A nanobody against a Luteimonas elongation factor domain protein

An arginine stands out from the loops of this target, and the starting nanobody surrounds it with acidic, polar and aromatic side chains. The target is a Luteimonas protein annotated as containing a translation elongation factor EFTu/EF1A C-terminal domain. Every structure and binding outcome here is a computer prediction, with nothing measured in the lab.

Target sequence: MRKTSTLLAATVLSACAAAAANDAQPRGYGVGEEIPVTLTLHTSNGEPRGRQTPIFSKYRPTVSFAGGPEIVCSVSIPRQVRSIAPGQTAEASLNCQEAVAVAPAATGFVVLERGRQIGTGEVRLPPAP

Starting nanobody: QVQLAETGGGLVQPGGARTLSCAASESVSRMFFVGWYRQAPGKPRELVAEIRIDGDLDYGDSLKGRFTISRDNAANTVNLQMNNLAPEDTALYYCNAYVYRNGRDYDYWGQGTQVTVSS

Computed backbone of the complex, before any changes:
């Protein structure tokens, strides 16, 4: 059976994937768990055209992690930061309505309003254990 | 340019109450944040309470329950009701407004009103 030879190759790939997976092991975040991020809003006049006003804590956009499905997340902005204006970058956190897995090699995400990309960001993963 | 004028400071006995009022030269309902900070001698300025343009409220740590912020759109004021005052509440209280306009953010401060809680 030729697919059992593929099983042997899958076993070798599994061993290689396990070795590579030590550098790429995803970090899981449960529903409602804080995901530390760096968030950048597009400029108001950019391409794609960004928001015309700042965002605040409890803002509920959709977020696509590493090209995945759009997930509703709430943004938490530190009190000392107050808001994130168009064109600004700040540290914040996301609390998402679905579980999210973030690979160290693919920490990027996009932020959308009604299907339009209005910002980008990176998940701030903790140091490797 | 937003101008902010605080009133209502003064000397208060421990356990007493006081209302501070901040009159603004522009509509408080269109300010992105409007509220109160305080600074005691030798301490950094700290948030007391603020109102976000969508009506969301934020209070300084351990002040919720004793202090209540409100916005009076008809009078164009932001009011701080302070209850059960203690000597640690002695400070210069500042009105603050944050406005986002024409792609820029602006922070405006009043000159402050002193609240002193006697022992």

Numbering runs sequentially along each chain, with no antibody scheme applied. The arginine is target R82, and it meets binder F33, E50, N96, Y98 and D107. Target R79 forms salt bridges with binder D58 and D61, and target K58 pairs with binder D56. Target F56 and P54 offer a nonpolar patch, covered by binder F32, F33, R52, I53 and Y100. A script chooses the replacements, and each design is built on the running best and compared with it.

What does E50Q/Y98R do to the binder's CDR2 and CDR3?

Result: The pair is predicted to strengthen binding and becomes the running best. Q50 trades the glutamate's salt bridge with target R82 for a hydrogen bond. R98, like the tyrosine, lies against R82 and hydrogen bonds to target S83, but it also reaches the backbone of target V81. That new bond may outweigh the cost of bringing positive charges together, though neither replacement can be credited separately.

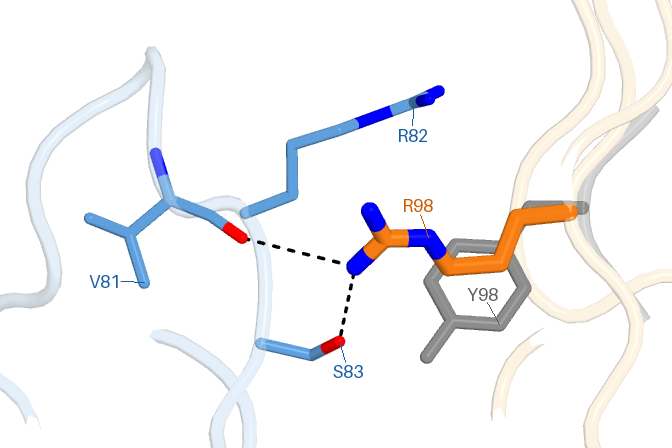
Y98R beside target V81, R82 and S83, with the old side chain in gray, the new one in orange and target residues in blue. In every panel, a dashed line is a polar contact in that particular model; a bond that most other predictions lack is treated as absent in the text.

How does F32L/R98L, with leucines in CDR1 and CDR3, fare?

Result: It scores far below the running best, and the model cannot place it reliably on the target. Binder F32 had rested against target P54 and F56. A leucine there is still nonpolar, whereas one at 98 cannot make the arginine's hydrogen bonds to target V81 and S83. That makes R98L the likelier cause, but the pair does not prove it.

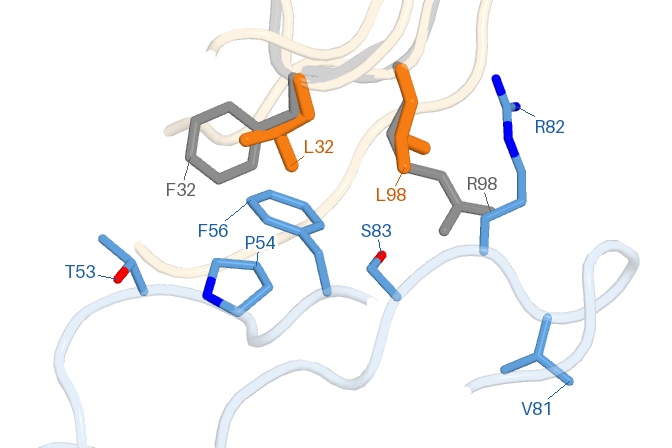
F32L/R98L laid onto the earlier pose, near target P54, F56, V81, R82 and S83.

What about D58P in CDR2?

Result: The predicted loss is large, and no dependable binding arrangement emerges. Binder D58 had formed a salt bridge with target R79. Proline removes the charge and also constrains the backbone, so either the missing ion pair or a distorted CDR2 could be responsible.

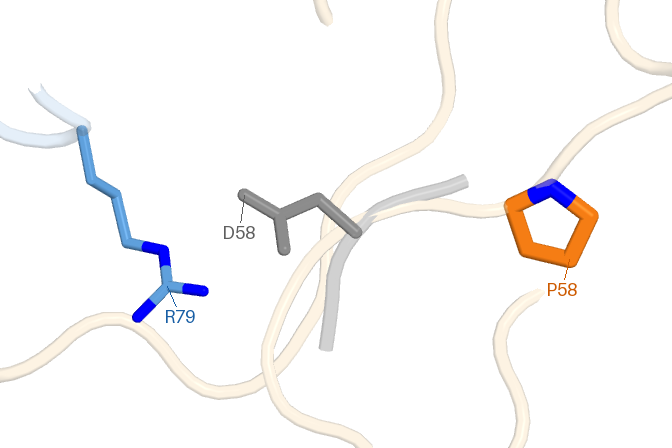
D58P overlaid on the earlier pose, next to target R79.

What happens with D56N/D58L, also in CDR2?

Result: The predicted effect is strongly negative, with the binder's position left uncertain. These aspartates had paired with target K58 and R79, respectively. Asparagine keeps roughly the shape of aspartate without its charge, and leucine is nonpolar. Together with D58P, this suggests that the basic edge of the site needs acidic partners.

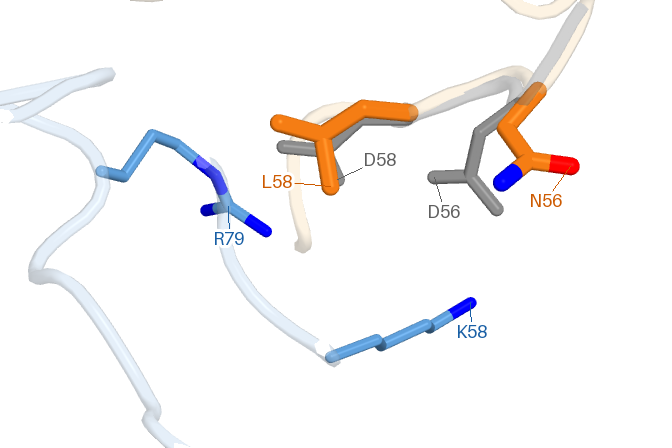
D56N/D58L set on the earlier pose, with target K58 and R79.

Where does Y59D/R98L land?

Result: It scores well below the running best and yields no trustworthy complex. Binder Y59 only grazes target R79 in the running best, while R98 is closely engaged with target V81, R82 and S83. R98L has now appeared in both this design and the F32L pair, which points toward its lost hydrogen bonds, although Y59D may do harm of its own.

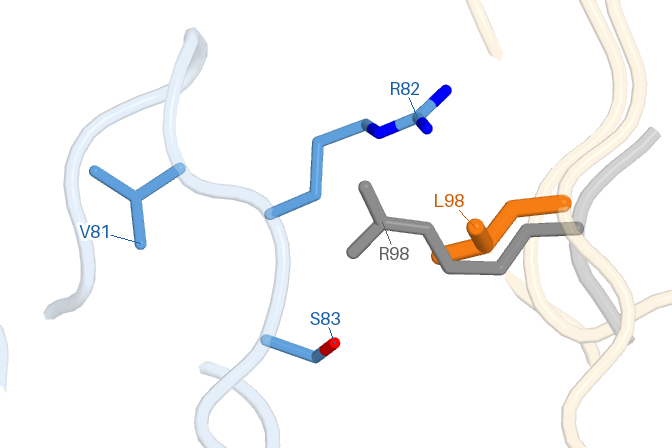
R98L beside target V81, R82 and S83.

What is the effect of R52L/R98Y?

Result: Binding is predicted to weaken sharply, and the model settles on no convincing orientation. Binder R52 had lain against target F56 and hydrogen bonded to the backbone of target S57. Leucine could supply the nonpolar contact but not the bond. Tyrosine at 98 was compatible with the starting interface, so suspicion falls on R52L, with the caveat that the tyrosine now accompanies Q50 instead of E50.

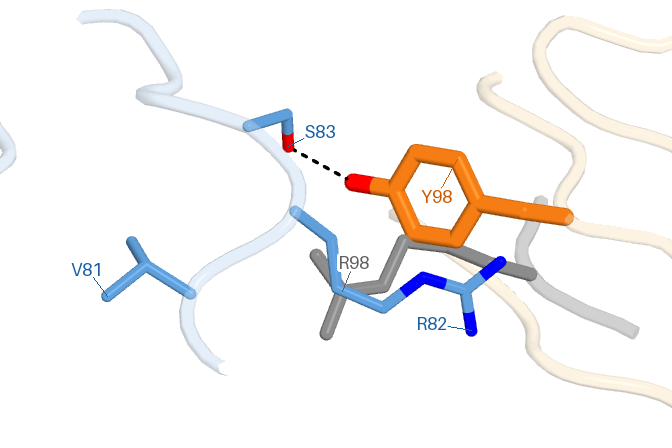
R98Y with target V81, R82 and S83.

How does the interface respond to F33L/Y100L?

Result: A large predicted loss follows, with no reliable placement. In CDR1, binder F33 had touched both target F56 and R82. In CDR3, Y100 had covered target P54, A85 and P86. Flat rings suit the faces of prolines, arginines and other aromatics, and branched leucines probably cover them less well. The share owed to each replacement is unknown.

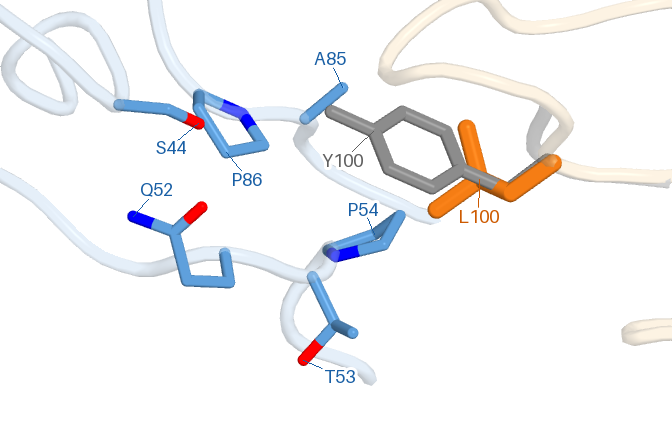
F33L/Y100L laid onto the earlier pose, showing Y100L near target P54, A85 and P86.

What comes of placing tyrosines with F33Y/R52Y?

Result: This design falls far below the running best in predicted binding, and its docking is unresolved. Y33 adds a hydroxyl to the ring that sat by target F56 and R82. Y52 puts a rigid ring where a flexible arginine reached the backbone of target S57. Crowding around target F56 is plausible, but there is no firm structure to confirm it.

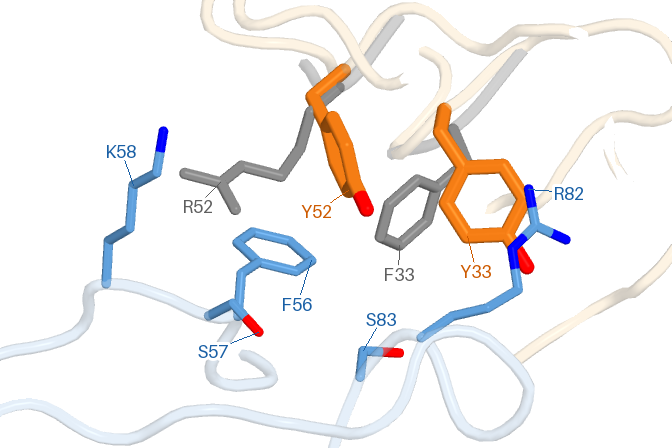
F33Y/R52Y overlaid on the earlier pose, near target F56, S57 and R82.

And serines at those positions, F33S/R52S?

Result: The predicted effect is heavily negative, again without a credible complex. Serine is probably too short either to cover target F56 and R82 from position 33 or to reach target S57 from position 52. Taken with the tyrosine pair, this suggests a need for particular shapes that extra room cannot satisfy.

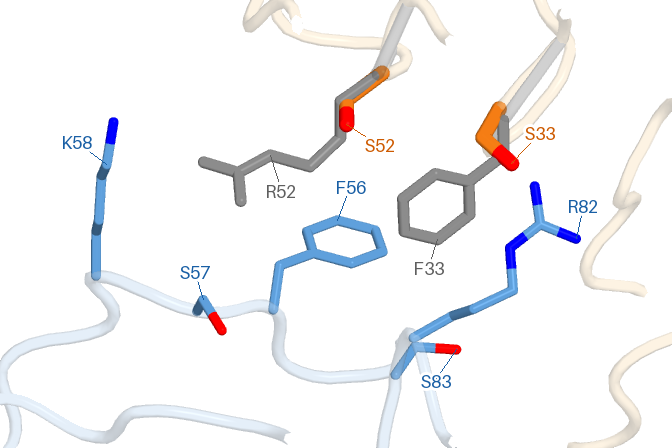
F33S/R52S set on the earlier pose, near target F56, S57 and R82.

What does R104K in CDR3 do?

Result: It brings a predicted gain and is carried forward as the running best. The replacement keeps the positive charge, and neither side chain makes lasting contact with the target. The contacts do not explain the improvement.

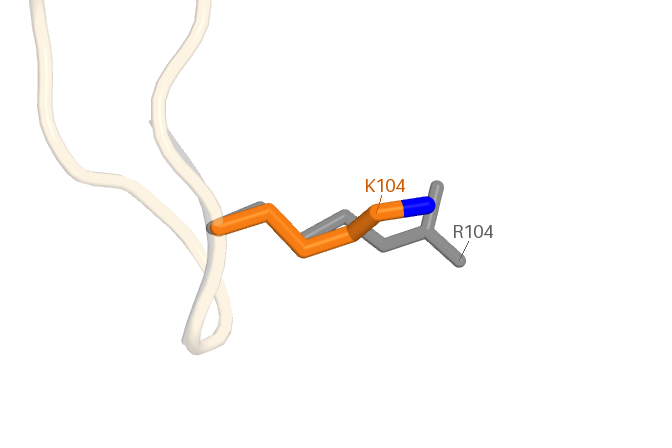
R104K, with no target residue close enough to be drawn.

How about its neighbor, with D105T?

Result: Predicted binding is essentially unchanged, so the replacement is not kept. Binder D105 brushed target P54, S83, A85 and Q88, whereas threonine brushes only A85. Binder F33 also loses a contact it had with target S83. These peripheral contacts, and the aspartate's charge, seem to matter little.

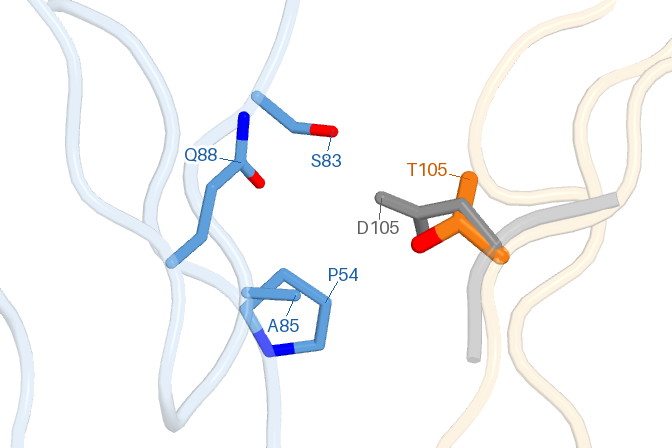
D105T near target P54, S83, A85 and Q88.

What does the combination F32L/D105T give?

Result: It scores above the running best and takes its place. Binder L32 rests on target P54 and F56 just as the phenylalanine did, T105 lightly touches target S83 and A85, and binder F33 again loses its S83 contact. Since D105T alone was neutral, the gain probably comes from F32L, by itself or with help from the threonine. Leucine may fit the patch more comfortably, though its partners are the same. This also strengthens the case that R98L caused the earlier F32L/R98L loss.

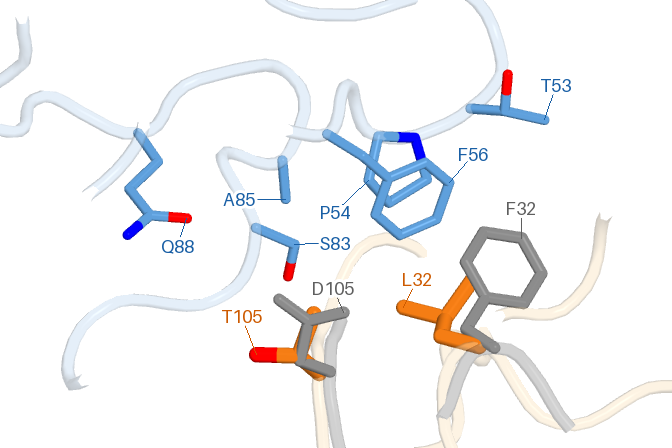
F32L/D105T near target P54, F56, S83 and A85.

How does F33W in CDR1 compare?

Result: Tryptophan is predicted to weaken binding greatly, leaving the binder without a well-defined position. It is still aromatic, but its larger ring system may not fit where phenylalanine met target F56 and R82. As a lone replacement, it shows that position 33 is sensitive in its own right.

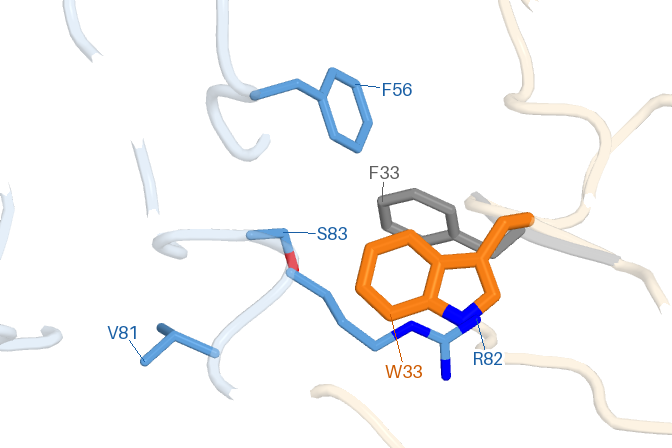
F33W laid onto the earlier pose, near target F56, V81, R82 and S83.

What follows from D56F/D58Q in CDR2?

Result: The design scores far below the running best, and the predicted complex is unreliable. Neither new side chain can form the aspartates' salt bridges to target K58 and R79. In principle a ring can face a lysine and glutamine can hydrogen bond to an arginine, but together they appear to be poor substitutes for negative charge.

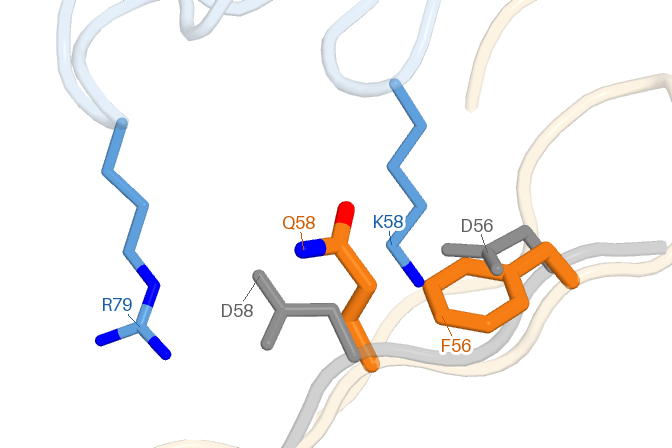
D56F/D58Q overlaid on the earlier pose, with target K58 and R79.

What does T105L do in CDR3?

Result: The predicted effect is negative, and threonine stays. Leucine sits more firmly against target A85, where threonine only skimmed A85 and S83, so closer contact does not ensure a gain. Because aspartate and threonine performed alike, this edge position may prefer a small polar side chain.

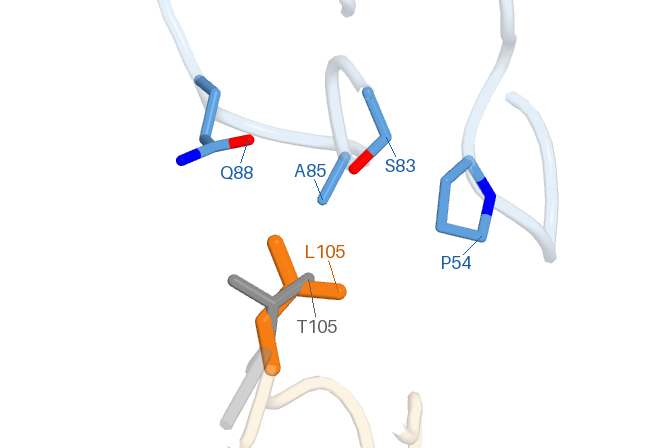
T105L near target P54, S83, A85 and Q88.

How does R52Q/Y59R in CDR2 fare?

Result: It gives a large predicted loss and is not kept. Binder Q52 still lies against target F56 but loses the hydrogen bond to the target S57 backbone. Binder Y59 had a backbone hydrogen bond to target R79 in the running best, whereas R59 makes only glancing contact and brings positive charge near that arginine. Either change could account for the drop.

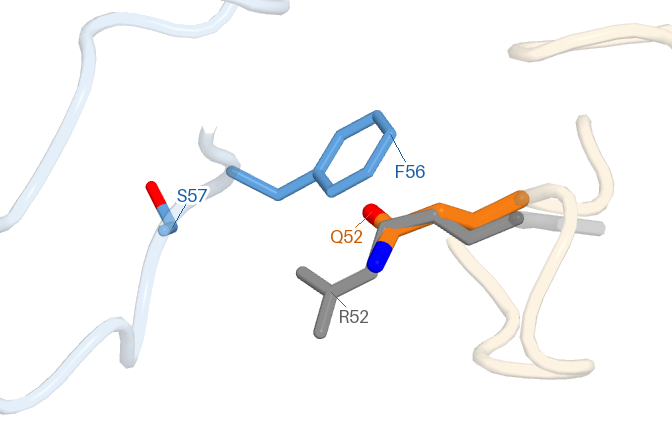
R52Q beside target F56 and S57.

The best design overall carries F32L/E50Q/Y98R/R104K/D105T. It scores far above the starting nanobody in predicted binding, and its modelled interface is confident.

Final nanobody: QVQLAETGGGLVQPGGARTLSCAASESVSRMLFVGWYRQAPGKPRELVAQIRIDGDLDYGDSLKGRFTISRDNAANTVNLQMNNLAPEDTALYYCNARVYRNGKTYDYWGQGTQVTVSS

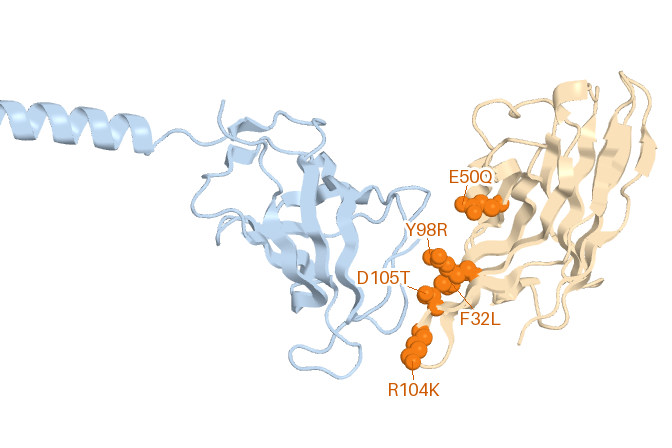
The whole final complex, with the target in pale blue, the binder in pale orange and side chains that differ from the start as orange spheres.

Around target R82, the predictions favor phenylalanine at binder 33 and the pairing of Q50 with R98, whose long side chain hydrogen bonds to target V81 and S83. Binder N96 and D107 complete this cluster but were never varied. On the target's P54 and F56 patch, they favor leucine at binder 32, an aromatic ring at 100 and an arginine at 52 that also reaches the S57 backbone. Toward target K58 and R79, they favor aspartates at binder 56 and 58, alongside Y59 and the untested D61. At the margin, they favor a small polar residue at 105 and, for unexplained reasons, lysine at 104.

The predictions argue against tryptophan at binder 33, proline at 58 and leucine at 105, each tested alone. Paired replacements also warn against neutralizing the CDR2 aspartates, shrinking the rings at 33 and 100, or giving up the hydrogen bonds of R52 and R98.